How does a small protein grip a surface where alanine and leucine side chains lie among charged groups and flexible loops? It must cover the nonpolar patches without cutting polar atoms off from water or a bonding partner. That is the challenge this site on a thioesterase domain-containing protein from Actinomycetes poses for a 90-residue minibinder.

Target: MSSDVVDDGDLRARADAALLVGLQHALGAELIDTDDPTAGVRFPVRGLAVTPAGTLHAGALNAVIELAGYLAVAPTLGPGEHAVTHAISTQFVRAAPRDVWVLVYGELVKRGRGVAFVTATAVLSDSPSTVIATSQVTKSVIVAPIGNGAG

Starting binder: SEEEDDEIIDELADEALEIIENALAVDEKLIDEEDMDRKIKSLAKYFKYLYNLNDKQYKKLAKKFFPRAKKAYKKHNKRIKKLEEESEEN

Predicted structure:
């Protein structure tokens, strides 16, 4: 597939841009491995991520799951393609207390022509066998309308 | 047309700048110049790929976006430095 010819600079640019999105930035999301954005992201359960009960907000975790899902798909995106989220289905199976770090991995299941299917998993950084959420993410792949060369 | 490209590129530069400004609004750290330059270039390159810009369009985007983004980062760092100075007043 065309993803085998991905320029590493292009993937890193997509990852840096995704991490600059205000929500992900406010949550403190960062790459687990700066040399491989598909390895996933991590973030601390602090600030906006904390509920009044002192645990990780499910909506905040879902935002980072969406980010990890995007990064799993990003290597398959060609020029002018971008991925928008069609669906996220998450089971929140354990609470995470404040001040811990959470790791979120996206794994590409299939990249079709206009759609990509991802599974994502969130775990505690200090105990990676402790799963706090599982998710399926479906991305629609669309072509941007601006800058299209007529050729 | 070139006039339509200019309008579209202006809109893209505004959009890219808004992304930077929204991130800075929630950032509490000084950002060094090398990191700032990398993030600015990465975002412009992302827009090139997202919107399939040719080299001419990309150069126009960079010309409009880079100075405004650098100004936003410098303003942010000035604000953070002032807050650090105030914390040292005791």
């Amino acid at each position: 597939m065309s993803s085998d010819v991905v320029d590493d600079g292009d993937l890193r640019a997509r990852a840096d841009a995704a991490l600059l999105v205000g929500l992900q930035h406010a949550l403190g999301a960062e790459l687990i491995d700066t040399d491989d954005p598909t390895a996933g992201v991590r973030f601390p359960v602090r600030g906006l991520a904390v509920t009044p009960a002192g645990t990780l907000h499910a909506g905040a975790l879902n935002a980072v799951i969406e980010l990890a899902g995007y990064l799993a798909v990003a290597p398959t995106l060609g020029p002018g393609e971008h991925a928008v989220t069609h669906a996220i289905s998450t089971q929140f199976v354990r609470a995470a207390p404040r001040d811990v770090w959470v790791l979120v991995y996206g794994e590409l299941v299939k990249r079709g022509r206009g759609v990509a299917f991802v599974t994502a998993t969130a775990v505690l950084s200090d105990s990676p066998s402790t799963v706090i959420a599982t998710s399926q993410v479906t991305k629609s792949v669309i072509v941007a309308p601006i800058g299209n060369g007529a050729g | 047309s070139e006039e339509e490209d200019d309008e579209i590129i202006d809109e893209l530069a505004d959009e890219a700048l808004e992304i930077i400004e929204n991130a800075l609004a929630v950032d509490e750290k000084l950002i060094d110049e090398e990191d700032m330059d990398r993030k600015i270039k990465s975002l412009a390159k992302y827009f090139k790929y997202l919107y399939n810009l040719n080299d001419k369009q990309y150069k126009k985007l960079a010309k409009k976006f880079f100075p405004r983004a650098k100004k936003a980062y410098k303003k942010h760092n000035k604000r953070i430095k002032k807050l650090e100075e105030e914390s040292e007043e005791n």

All structures and outcomes here are predictions from a model, untested by experiment. Mutations are always in the binder.

Problem: Y49, in helix 2, touches and hydrogen-bonds to target D10, while its backbone bonds to that of target G80. What does Y49V do?

Solution: It is predicted to stabilize the complex, and this candidate becomes the current lead. V49 gives up the hydrogen bond to D10 but keeps the other interactions. Binder Y46, Y51 and N52 gain contacts with target A13, A144 and P79, respectively, while binder V26 leaves target H25. The smaller side chain may let its neighbours settle closer.

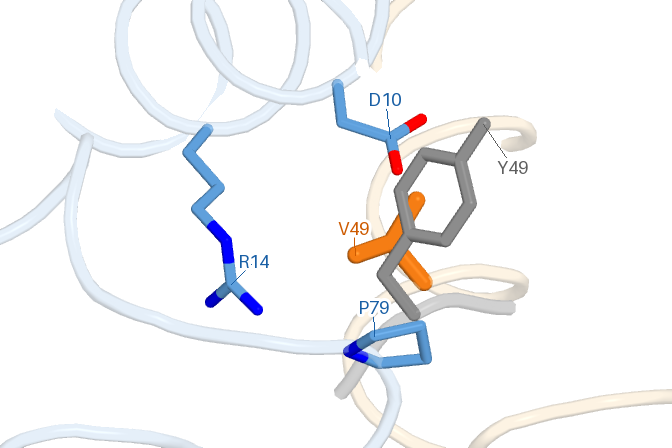
Y49V beside target D10, R14 and P79, with the old side chain gray, the new one orange and target residues blue. In every panel, a dashed line is a polar contact in that particular model; only those that persist from model to model count as bonds in the text.

Problem: Loop residue N54 rests against target G151. How does N54W fare?

Solution: The candidate ranks far lower and is dropped. No reliable binding arrangement emerges, so the cause is uncertain, though the loop may lack room for an indole ring.

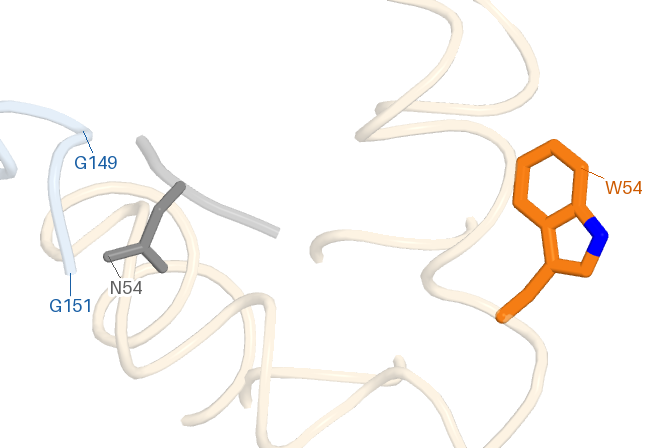
N54W overlaid on the earlier design's pose, near target G149 and G151.

Problem: S42, in helix 2, touches target D16 and hydrogen-bonds to it. What follows from S42F?

Solution: This mutation is predicted to destabilize the complex greatly, so the lead stands. The binder can no longer be placed with confidence. Phenylalanine removes a hydroxyl suited to aspartate and probably crowds the carboxylate with a nonpolar ring.

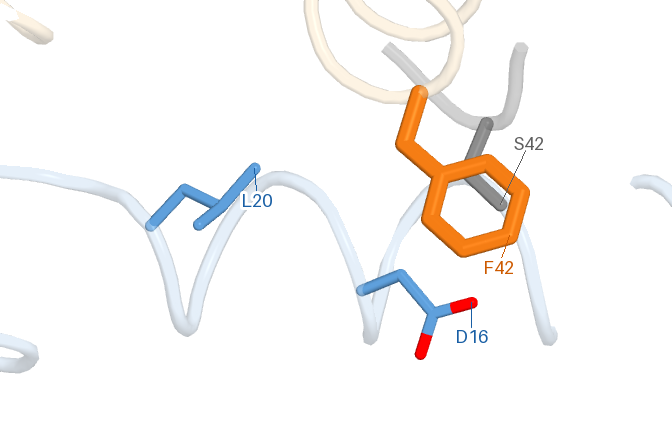
S42F with target D16 and L20.

Problem: I8, in helix 1, lies against target I146. What is the effect of I8A?

Solution: The ranking is essentially unchanged, and the lead keeps I8. Alanine still reaches I146, while binder V26 and L53 gain contacts with target H25 and I146, respectively. The full bulk of isoleucine seems dispensable here.

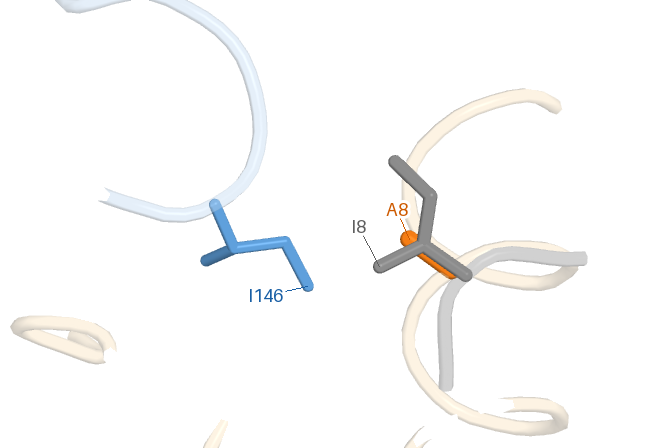
I8A beside target I146.

Problem: V49 meets target D10 and shares a backbone hydrogen bond with target G80; loop residue L53 grazes target I146 and G147. What happens with V49D and L53H together?

Solution: The pair ranks lower and is set aside. D49 keeps the backbone bond but loses D10, and H53 finds no lasting partner. Binder A23, Y46 and Y51 also lose contacts, although S42 and K45 gain some. Repulsion between the aspartates is plausible, but neither mutation is tested alone.

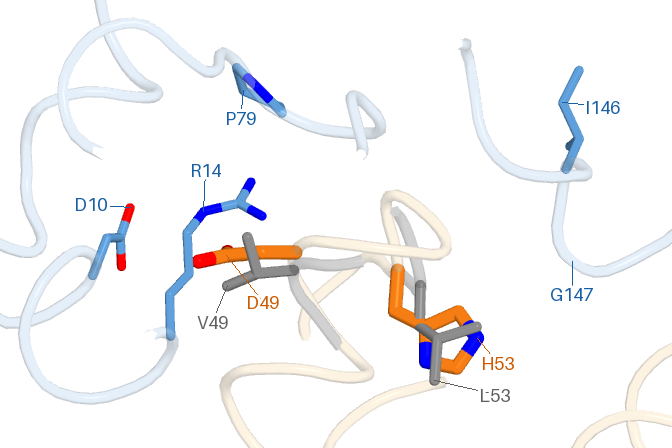
V49D and L53H with target D10, R14, P79, I146 and G147.

Problem: N52, in the loop after helix 2, contacts target P79. How does N52A compare with the current lead?

Solution: The two rank about level, and N52 stays. Alanine also touches P79, suggesting that this contact does not need the amide.

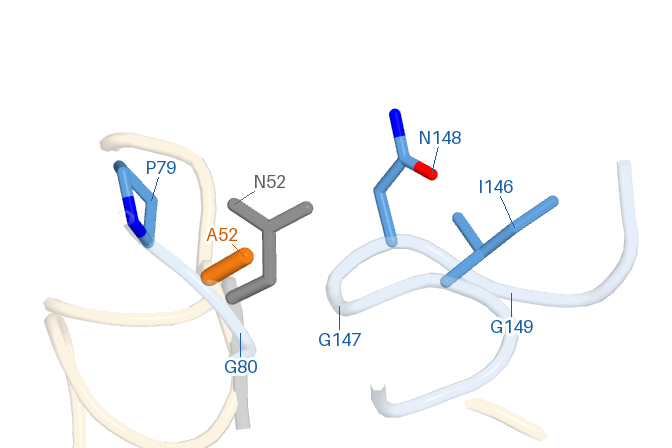
N52A near target P79, G80 and I146 through G149.

Problem: A23, in helix 1, sits against target L20 and H25, and L50, in helix 2, against target H82. What do A23K and L50Y do?

Solution: Together they are predicted to destabilize the complex severely, and neither is kept. The candidate has no dependable bound position. Both side chains grow, so either could crowd the interface.

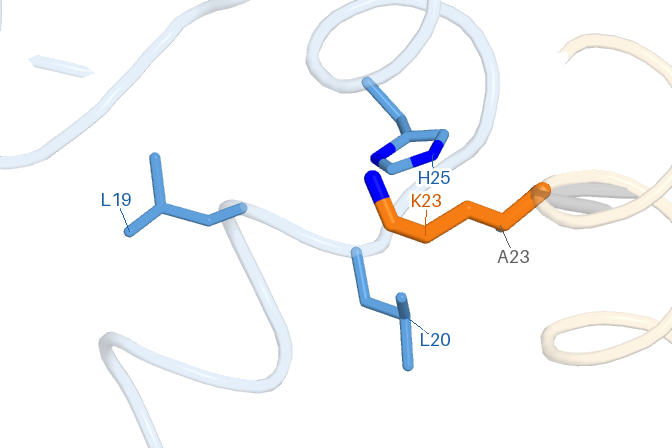
A23K overlaid on the earlier design's pose, near target L19, L20 and H25.

Problem: In helix 2, L43 touches target A17, while Y46 spans target A13, R14 and A17. What comes of L43V with Y46M?

Solution: The candidate ranks far below the lead and is discarded. Its placement on the target is unresolved. Shortening one side chain and removing the other's ring may leave the surface around A17 poorly covered, though their shares cannot be separated.

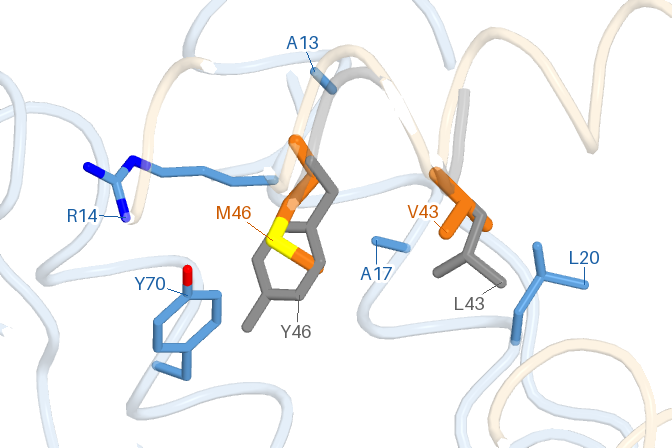
L43V and Y46M with target A13, R14, A17, L20 and Y70.

Problem: N52 still rests on target P79. What about N52L?

Solution: A large destabilization is predicted, and the lead again keeps N52. No convincing bound structure is found. Since alanine is tolerated, leucine's branched, nonpolar bulk is a likelier cause than loss of the amide.

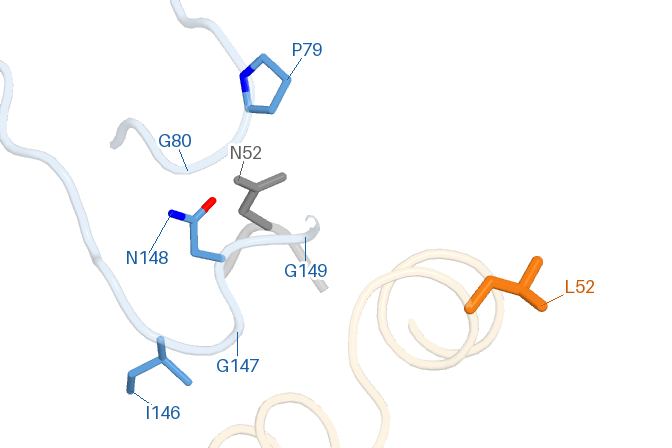
N52L overlaid on the earlier design's pose, near target P79, G80 and I146 through G149.

Problem: In the current lead, K39 of helix 2 has no persistent contact with the target. Does K39R change anything?

Solution: It ranks higher and is carried forward. R39 lies against target L20. The charge is the same, so the gain may come from arginine's longer reach and flat guanidinium group, which can cover nonpolar surface.

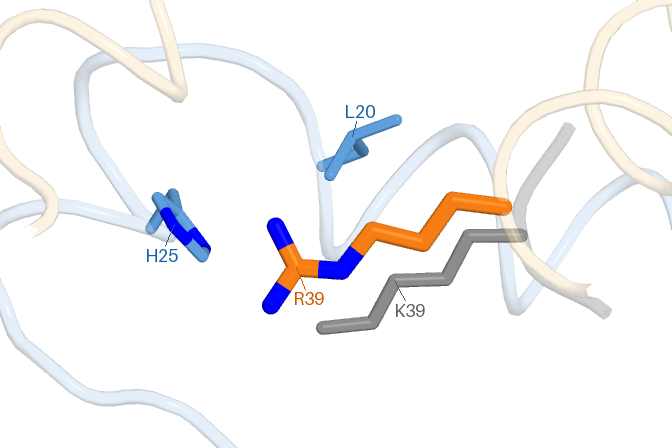
K39R with target L20 and H25.

Problem: V26, in helix 1, touches target A26, and Y51, in helix 2, touches target I146. How do V26Y and Y51W fare?

Solution: Predicted stability hardly moves, and neither mutation is adopted. Y26 still meets A26, while W51 shifts to target A144. The larger rings appear to preserve or trade contacts, though opposing effects could also cancel.

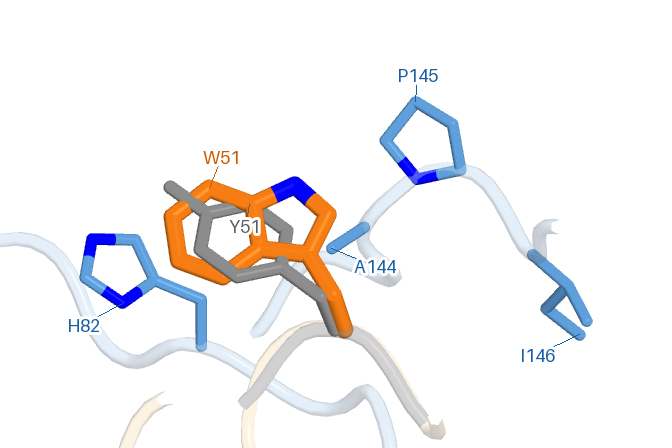
Y51W with target H82, A144, P145 and I146.

Problem: E11, in helix 1, has no regular target partner, and L50 contacts target H82. What results from E11R with L50H?

Solution: The pair is predicted to stabilize the complex, and both join the lead. R11 only brushes target I146, and H50 keeps the contact with H82, so the contacts do not explain the gain. Histidine may suit these partly polar surroundings, or the charge reversal may help.

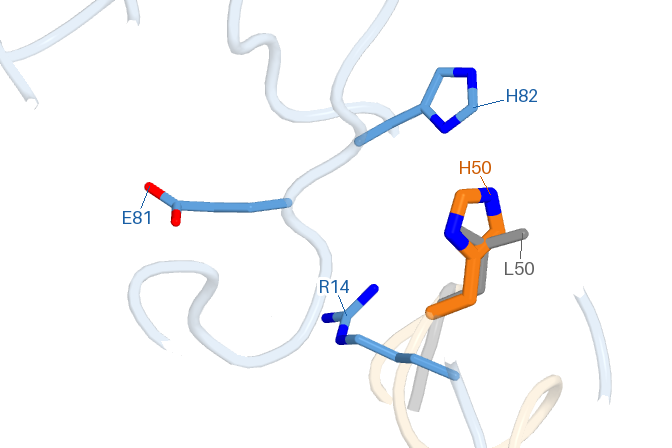
L50H with target R14, E81 and H82.

Problem: R39 leans on target L20, while V49 touches target D10 and bonds to the backbone of target G80. What do R39K and V49Q do?

Solution: This candidate ranks lower, leaving the lead as it is. Q49 retains valine's contacts, but K39 only skims L20. That fits the earlier preference for arginine, although glutamine may carry its own cost.

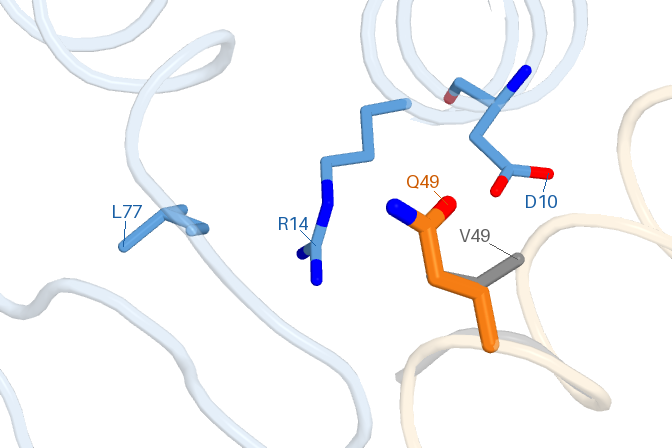
V49Q with target D10, R14 and L77.

Problem: I19, in helix 1, contacts target L20, and L43 contacts target A17. What is the effect of I19Y with L43I?

Solution: The candidate ranks higher and becomes the current lead. Y19 stretches across target A17, L20 and V21 and hydrogen-bonds to the backbone of A17, while I43 touches both A17 and L20. Binder R38 also no longer sits near the like charge of target R12. Broader coverage and the added bond probably help, but the credit belongs to the pair.

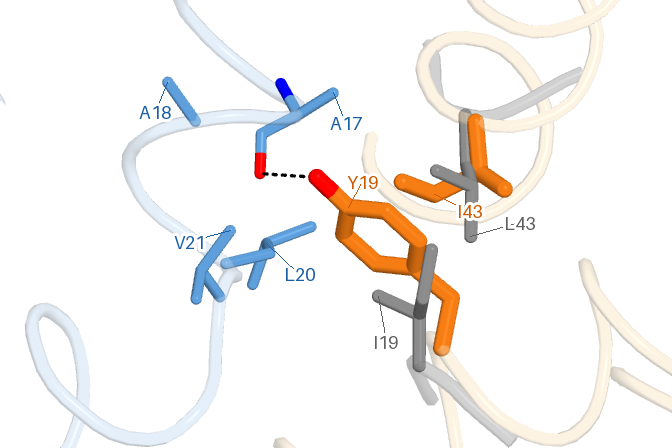
I19Y and L43I with target A17, A18, L20 and V21.

Problem: R39 contacts target L20, and H50 contacts target H82. Where does a candidate with R39K and H50G rank?

Solution: It ranks lower and is not kept. K39 still touches L20, G50 makes a backbone hydrogen bond to H82, and binder Y51 now touches H82 too. However, binder Y19 loses its bond to target A17 and its contact with L20. Glycine may loosen helix 2, and the return to lysine may also contribute.

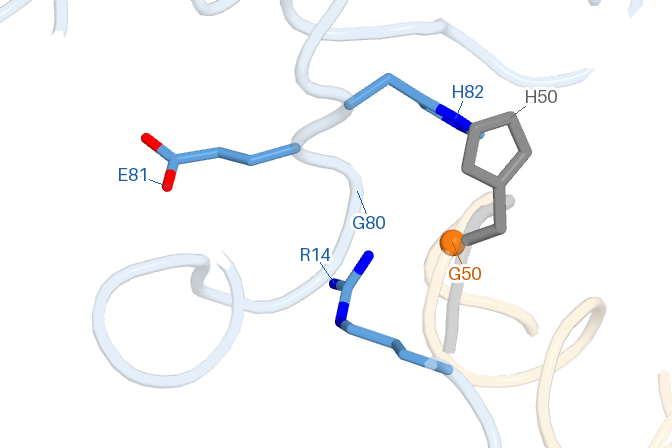
H50G with target R14, G80, E81 and H82.

The best design overall carries E11R, I19Y, K39R, L43I, Y49V and L50H. It ranks far higher than the start, and its interface is predicted with confidence.

Final binder: SEEEDDEIIDRLADEALEYIENALAVDEKLIDEEDMDRRIKSIAKYFKVHYNLNDKQYKKLAKKFFPRAKKAYKKHNKRIKKLEEESEEN

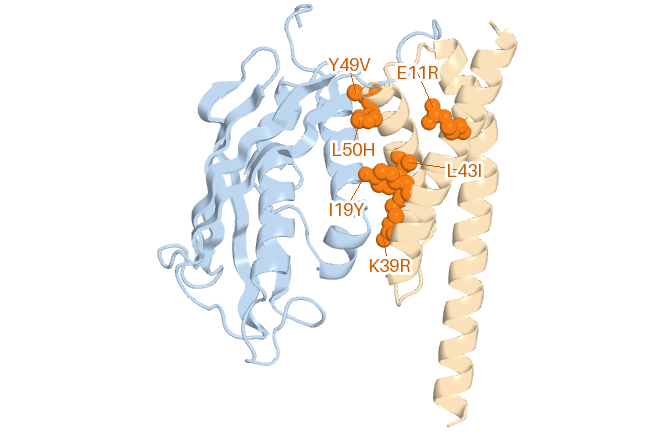
The whole final complex, with the target pale blue, the binder pale orange and side chains that differ from the start as orange spheres.

The predictions favor a binder that covers the target's nonpolar A13, A17, L20 and V21. Binder Y19, I43 and Y46 do this with aromatic or branched side chains, though each was changed only as part of a pair, and arginine is preferred to lysine at 39. Polar partners border this patch: binder S42 hydrogen-bonds to target D16, binder D27 hydrogen-bonds to target H25, and binder K45 forms a salt bridge with target D10. Near the target's loops, the favored design has a compact valine at 49, its backbone bonded to target G80, histidine at 50 against target H82, and asparagine at 52, where alanine serves about equally.

The predictions argue against bulky nonpolar residues at binder positions 42, 52 and 54. Less certainly, because the evidence comes from paired mutations, they disfavor aspartate or glutamine at 49, glycine at 50, enlarging 23 and 50 together, and trimming 43 and 46 together. Extra bulk at 26 and 51 brings no predicted benefit.